The site on this target, a dTDP-4-dehydrorhamnose 3,5-epimerase family protein from Bacteroidales, poses a problem of mixed chemistry. It is built mostly from loops, in which a few hydrophobic side chains lie among many acidic, basic and neutral polar ones. A binder has to cover the greasy parts without stranding the charges around them.

The target sequence is: MDKITTIEGVSLSPLKQFVDERGAVFHVFRKLPDISQVEEVYISKVNFGVIKGWKKHSIMTQRFTVPYGAMEIVLFDDRNDSKTKGMFNRILLNDHDSYKQLIVPPNVWYAFRALSKEYSLLLNVADLIHDPKESEILPINTHLISYTWANIK

The starting binder, a nanobody, is: DVQLVESGGGSVQAGGSLRLSCAASGRGFSVRNMAWFRQAPGKEREFVVAINLGSGSASYADSVKGRFTISVDNAKDTVYLQMNSLKPEDTAVYYCAAVVRFLSTGIHRKYWGLGTQVTVSS

The predicted pose of the binder on its target:
């Protein structure tokens, strides 16, 4: 049984959507005191039901938003001095009733799965240019991170 | 509040060595990771090395592997970057970064130093 909680240091920030008869404007970034530098912004396109992860950054702070579709985002805490060590954080983000920015601090594992057809988009506002030597990767089926991915209904 | 104090920059001929240091000071936090980045004129800031202060595990950019060595003094929240076999392409401003965890809130935050110039002449 997975232990689900809000992991220490993880937070959600509101983001605005302005909708009218022509469409909508989605905010994707709001300047905060702790993100005075934005170094890289990219979109991960994820096909329905596909899981990407596990990945952990040692220095980068990431801000995830789902501007199209819906995603299950799962965080895992293996930090030795954390109050939430050994626990998971499950976050559902989408482009309508759960439109928020998820702030993922360094040293926290993450993975995500697209929940809507045909694909979903995850936008990452990163405070560091991506470098493979700054991150670690584990297979999604690793025994080191035992998360149960429920069937999509 | 957290402050990063860098030192050790300067000028050296190709093939020479320099040692940079970066100390994190303040109260109410623990330092989790420290890293060095560099930026040459007209170029993007690039990753050089990061170290996990708990485990001592370090990861280096390919361009410096074998030439640069990071070490840590956990008692002082200080890291050192020994730069050997320096090349003109190592010329850049070197920035220290630290990821800290605030003890009272558990919030992680990244801090940057002001940078120190390293110049390698041929």
């Amino acid at each position: 049984m997975d232990k689900i909680t809000t992991i220490e240091g993880v937070s959600l920030s509101p983001l605005k959507q302005f909708v009218d008869e022509r469409g909508a404007v989605f905010h994707v970034f709001r300047k905060l005191p702790d993100i005075s530098q934005v170094e890289e912004v990219y979109i991960s396109k994820v096909n329905f039901g596909v899981i990407k992860g596990w990945k952990k950054h040692s220095i980068m702070t990431q801000r995830f938003t789902v501007p199209y579709g819906a995603m299950e985002i799962v965080l895992f805490d293996d930090r030795n001095d954390s109050k939430t060590k050994g626990m998971f954080n499950r976050i559902l983000l989408n482009d309508h009733d759960s439109y928020k920015q998820l702030i993922v601090p360094p040293n926290v594992w993450y993975a995500f799965r697209a929940l809507s057809k045909e694909y979903s988009l995850l936008l990452n506002v990163a405070d560091l240019i991506h470098d493979p030597k700054e991150s670690e990767i584990l297979p999604i089926n690793t025994h080191l991170i035992s998360y149960t991915w429920a069937n999509i209904k | 509040d957290v402050q990063l104090v860098e030192s050790g920059g300067g000028s050296v001929q190709a093939g020479g060595s320099l040692r940079l240091s970066c100390a994190a000071s303040g109260r109410g936090f623990s330092v989790r990771n420290m890293a060095w980045f560099r930026q040459a004129p007209g170029k993007e800031r690039e990753f050089v090395v990061a170290i996990n202060l708990g485990s001592g595990s370090a990861s280096y950019a390919d361009s410096v592997k074998g030439r640069f060595t990071i070490s840590v003094d956990n008692a002082k929240d200080t890291v050192y970057l020994q730069m050997n076999s320096l090349k003109p392409e190592d010329t850049a401003v070197y920035y220290c970064a630290a990821v800290v965890r605030f003890l009272s809130t558990g919030i992680h935050r990244k801090y940057w130093g002001l940078g120190t110039q390293v110049t390698v002449s041929s």

Numbering runs sequentially along each chain and follows no antibody scheme. All structures and binding effects here come from computer modelling, and none is measured. Each step is compared with the reference, the best design so far, which is initially the starting nanobody.

## Step 1: Position 109

Changing arginine 109 to tyrosine in the binder's CDR3 is disfavored by the calculation. Arg109 rests against the target's Asp34, whereas the variant cannot be placed on the target with confidence. A positive side chain may suit this acidic neighbor better than a neutral ring, although the arginine forms no modelled salt bridge.

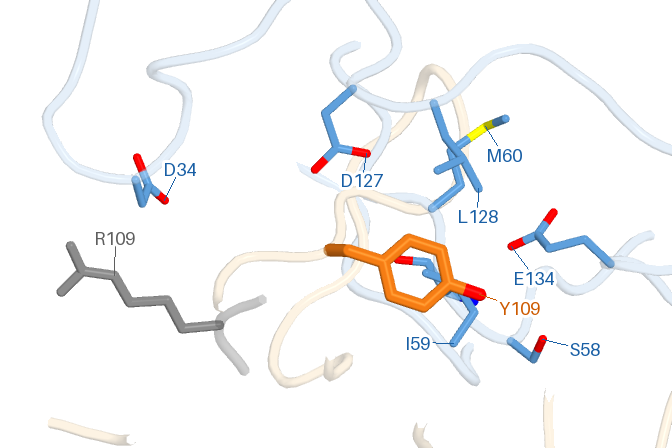
Arginine 109 to tyrosine, laid onto the reference pose near Asp34, with the old side chain gray, the new one orange and target residues blue. Each close-up shows one of several predicted models, with close polar atoms joined by dashes; the discussion ignores those that don't recur across predictions.

## Step 2: Position 50

With alanine 50 to tyrosine in CDR2, the modelled interaction gets weaker. The alanine's methyl group touches the target's Ile59, as do the binder's Ala35, Phe37 and Val99. No reliable pose emerges with tyrosine, perhaps because so large a ring crowds an already well-surrounded isoleucine.

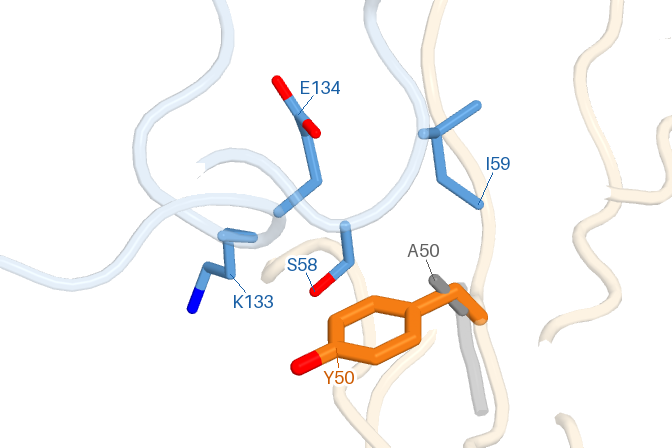
Alanine 50 to tyrosine, with the target's Ser58, Ile59, Lys133 and Glu134.

## Step 3: Positions 30 and 109

Serine 30 to alanine in CDR1, together with arginine 109 to serine, is predicted to be damaging. In the reference, Ser30 only grazes the target's Asp81, and Arg109 lies against Asp34. The variant's placement is uncertain. Losing the arginine is a plausible cause, given step 1, but the two edits are not separated.

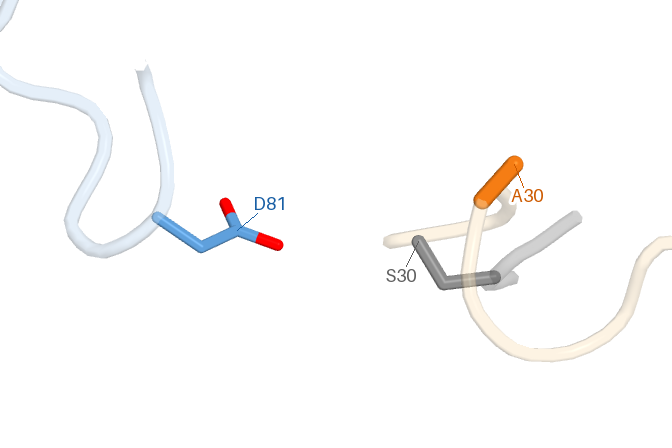
Serine 30 to alanine, laid onto the reference pose beside the target's Asp81.

## Step 4: Position 109

The calculation disfavors arginine 109 to leucine. Leucine offers hydrocarbon surface but neither the reach nor the charge that arginine brings toward the target's Asp34, and the model settles on no dependable pose. Aromatic, small polar and aliphatic replacements have now all appeared in poorer designs, suggesting that the long, basic side chain matters.

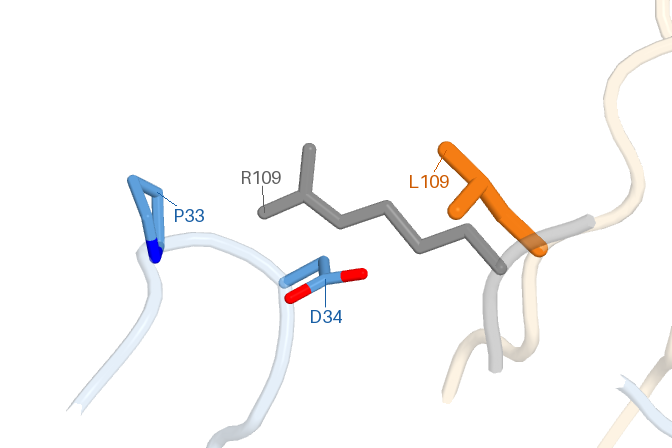
Arginine 109 to leucine, with the target's Pro33 and Asp34.

## Step 5: Position 59

Serine 59 to aspartate, in the binder's CDR2, weakens the modelled interaction. The serine lies against the target's Lys133 and hydrogen-bonds to its backbone, while the aspartate variant has no trustworthy pose. An acid beside a lysine looks attractive, but a carboxylate cannot donate a hydrogen bond as a hydroxyl can. The binder's Asp62 also already pairs with that lysine, so another acid may have little to gain.

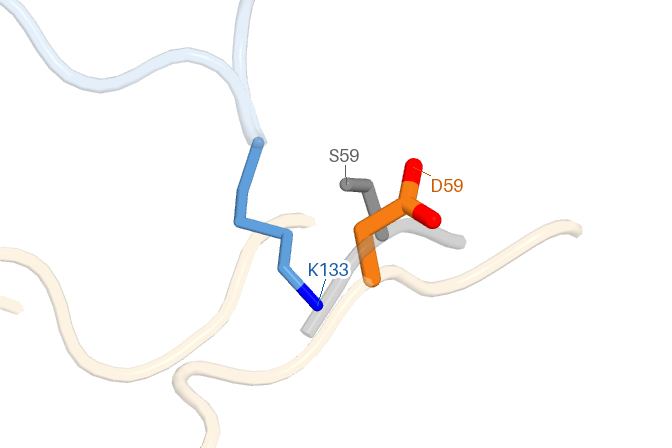
Serine 59 to aspartate, beside the target's Lys133.

## Step 6: Positions 30 and 50

Serine 30 to glycine with alanine 50 to valine is predicted to be tolerated, leaving the interaction about the same. Gly30 gives up a marginal contact with the target's Asp81. Val50 keeps the contact with Ile59, which the binder's Lys110 now touches too. There seems to be room at position 50 for a small branched side chain, but neither edit is kept, and the starting design remains the reference.

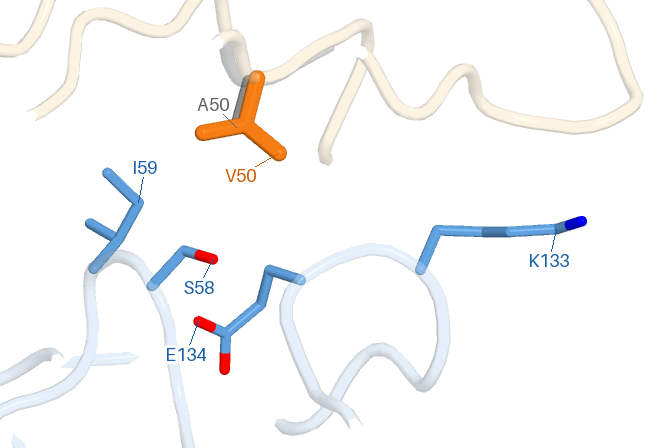
Alanine 50 to valine, with the target's Ser58, Ile59, Lys133 and Glu134.

## Step 7: Positions 32 and 99

Combining arginine 32 to glutamine in CDR1 with valine 99 to phenylalanine in CDR3 is disfavored by the calculation. Arg32 forms a salt bridge with the target's Asp81, though it also sits near the like-charged Arg79. Val99 nestles against the target's Ile59 and Pro106. The variant yields no convincing complex, and this step cannot distinguish the lost charge from the added bulk.

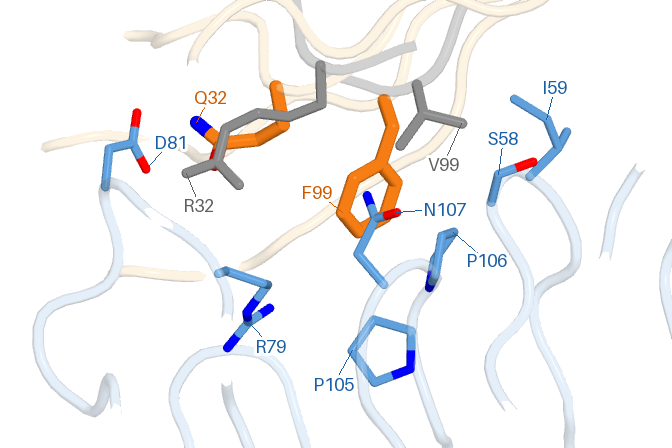
Valine 99 to phenylalanine and arginine 32 to glutamine, with target residues including Ile59, Arg79, Asp81 and Pro106.

## Step 8: Positions 54 and 108

Glycine 54 to serine in CDR2, paired with histidine 108 to phenylalanine in CDR3, is predicted to be advantageous. Ser54 brushes the target's Asn80, where glycine had no persistent contact. His108 hydrogen-bonds to the target's Arg79 and touches Pro105; Phe108 gives up both interactions but stays packed against Arg79. The binder's Lys110 also gains contact with Ile59.

An aromatic face is a good partner for arginine and may repay the lost hydrogen bond, though neither edit is tested alone. Both enter the reference.

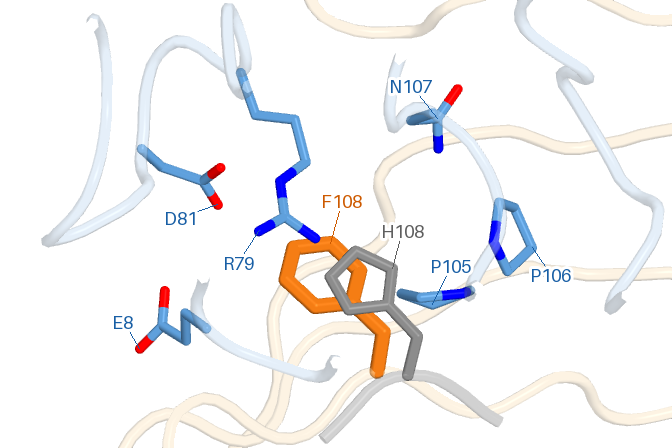
Histidine 108 to phenylalanine, with target residues including Glu8, Arg79 and Pro105.

## Step 9: Positions 32 and 101

The modelled interaction gets stronger with arginine 32 to glutamine and, in CDR3, arginine 101 to lysine. Gln32 replaces the salt bridge to the target's Asp81 with a hydrogen bond. Lys101 does what the arginine did, pairing with the target's Glu8 and bonding to the backbone of Asp81.

Removing a positive charge near the target's Arg79 may help, but the contacts do not show which edit is responsible. Both are carried forward. Since glutamine can evidently be accommodated, suspicion for step 7 shifts toward Phe99.

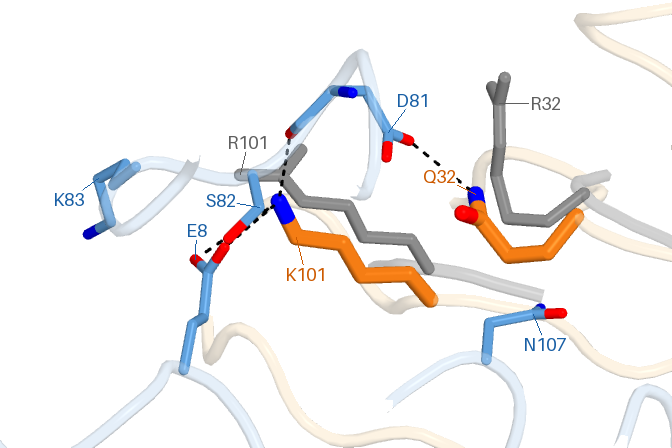
Arginine 101 to lysine and arginine 32 to glutamine, with target residues including Glu8 and Asp81.

## Step 10: Positions 32 and 99

Glutamine 32 to arginine with valine 99 to arginine is strongly disfavored by the calculation. The reference has Gln32 bonded to the target's Asp81 and Val99 against Ile59 and Pro106, but the variant cannot be positioned reliably. Earlier designs dock with Arg32, so the likelier culprit is Arg99, which would push a long, charged side chain into a hydrophobic spot.

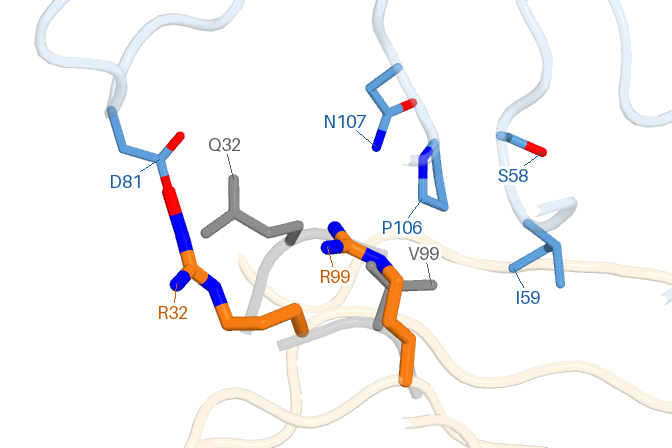
Valine 99 to arginine and glutamine 32 to arginine, with target residues including Ile59, Asp81 and Pro106.

## Step 11: Position 32

On its own, glutamine 32 to tyrosine is favored by the calculation. In place of the hydrogen bond to the target's Asp81, Tyr32 lies against Arg79, Asn80 and Asn107 and bonds to the backbone of Asn80. A broad ring with a polar tip seems to suit these flat guanidinium and amide groups.

The surrounding interface adjusts. The binder's Lys101 loses its salt bridge to Glu8 and leans on Asp81, Phe108 reaches Ser82, and Lys110 bonds to Thr61, while Ala50 and Val99 ease away from Ile59. Tyr32 joins the reference.

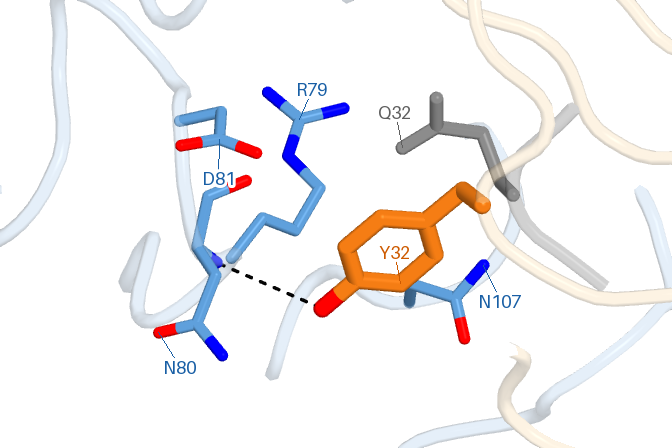
Glutamine 32 to tyrosine, with the target's Arg79, Asn80, Asp81 and Asn107.

## Step 12: Positions 50 and 111

Alanine 50 to proline, alongside tyrosine 111 to leucine in CDR3, is predicted to be severely damaging. Ala50 lightly touches the target's Ser58 and Ile59, whereas Pro50 meets Lys133. Neither residue at 111 makes lasting contact with the target.

Elsewhere the binder loses the packing of Tyr32 on Asn107, Phe37 on Ile59 and Glu44 on Ile129. New contacts from its Asn33, Phe47 and Ser59 apparently do not compensate. Proline may distort its strand, or Tyr111 may support CDR3 from within, and either could shift the binding face.

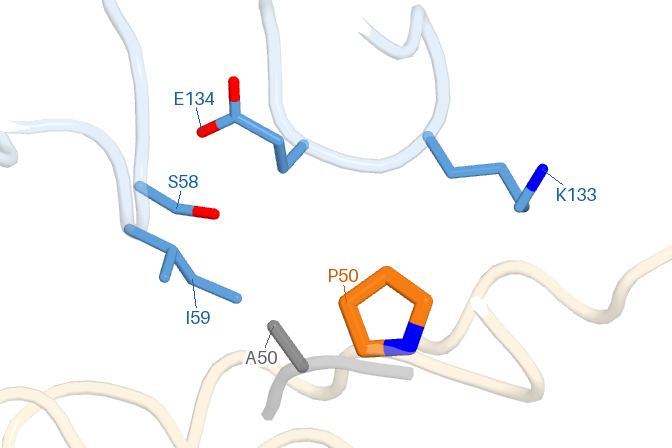
Alanine 50 to proline, with the target's Ser58, Ile59, Lys133 and Glu134.

## Step 13: Positions 99 and 106

With valine 99 to tyrosine and glycine 106 to leucine, both in CDR3, the modelled interaction gets much weaker. Val99 sits against the target's Pro106, and the binder's Gly106 just reaches Glu8. No credible pose remains after the edits. A large residue at 99 again accompanies a loss, although replacing glycine could also strain the loop.

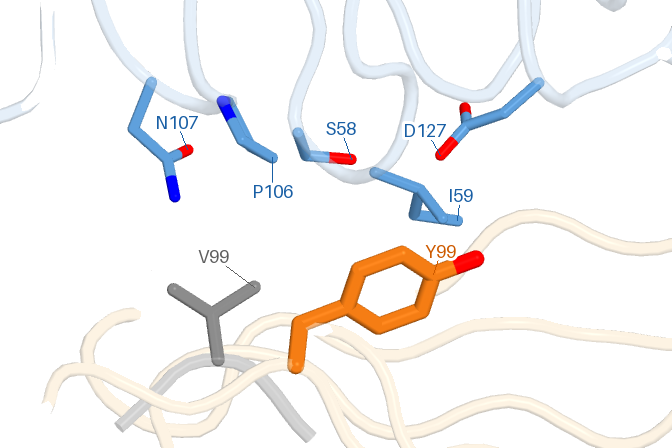
Valine 99 to tyrosine, with target residues including Ile59, Pro106 and Asn107.

## Step 14: Positions 102 and 107

The calculation favors phenylalanine 102 to leucine together with isoleucine 107 to proline, both in CDR3. Their own contacts do not explain the gain: position 102 stays clear of the target, and 107 only skims Glu8 before and after.

Their neighbors do change. The binder's Lys101 recovers its salt bridge with Glu8 while giving up its bond to the Asp81 backbone, and Phe108 now also rests on Glu8. The pair may reshape or stiffen the loop, and both edits pass into the reference.

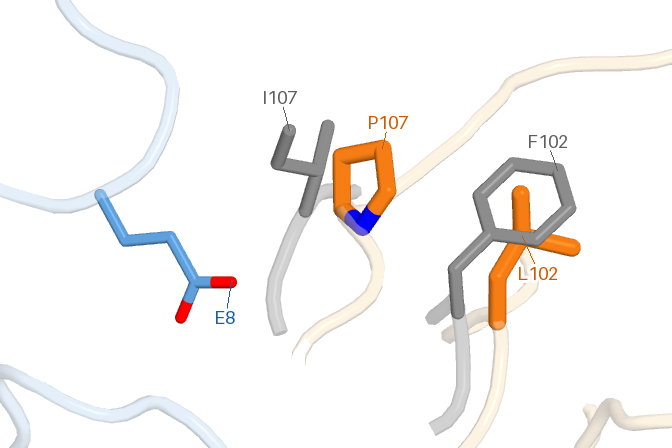
Isoleucine 107 to proline and phenylalanine 102 to leucine, with the target's Glu8.

## Step 15: Position 59

In this background, serine 59 to aspartate is predicted to be highly damaging. The binder's serine still bonds to the backbone of the target's Lys133, and aspartate again leaves the pose unresolved. The repeated result suggests a local need for the neutral hydroxyl, perhaps reinforced by repulsion between aspartate and the target's nearby Asp131 and Glu134.

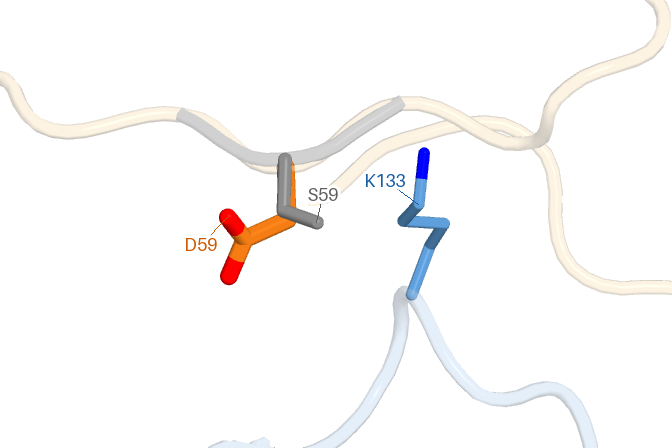
Serine 59 to aspartate, laid onto the reference pose beside the target's Lys133.

## What the target wants

The best design is the one from step 14, which carries Tyr32, Ser54, Lys101, Leu102, Pro107 and Phe108. It has a confidently modelled interface and is strongly favored over the start by the calculation.

Its sequence is: DVQLVESGGGSVQAGGSLRLSCAASGRGFSVYNMAWFRQAPGKEREFVVAINLSSGSASYADSVKGRFTISVDNAKDTVYLQMNSLKPEDTAVYYCAAVVKLLSTGPFRKYWGLGTQVTVSS

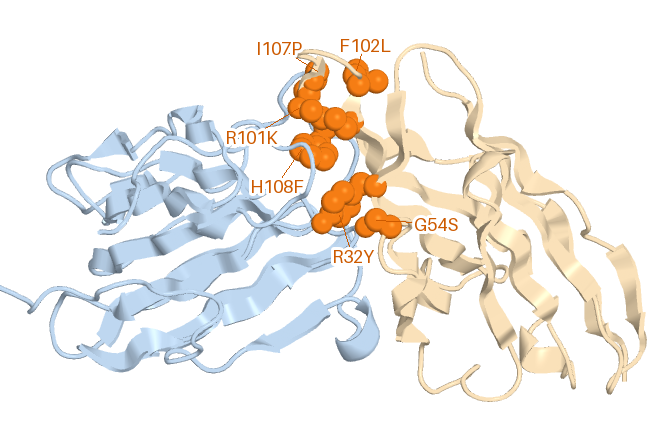
The final complex, with the target pale blue, the binder pale orange and side chains that differ from the start as orange spheres.

The predictions favor aromatic side chains at binder positions 32 and 108, against the target's Arg79. The evidence is clearest for Tyr32, which was introduced alone. They also favor a positive charge at 101 facing the target's Glu8, in a loop carrying Leu102 and Pro107.

Much of the modelled interface rests on residues that were never varied. The binder's Ala35, Phe37 and Trp112 provide hydrophobic cover for the target's Ile59 and Leu128, and Phe47 lies across Asp131, Lys133 and Glu134. Among the binder's polar residues, Asn33 bonds to Ser58 and Asn107, Asp62 pairs with Lys133, and Lys110 pairs with Asp127.

Elsewhere the predictions favor restraint: alanine or valine at binder position 50, serine at 59, valine at 99 and arginine at 109. They argue against tyrosine at 50, aspartate at 59 and neutral replacements at 109. Proline at 50 and large or charged side chains at 99 also look best avoided, though these were tested only alongside other edits.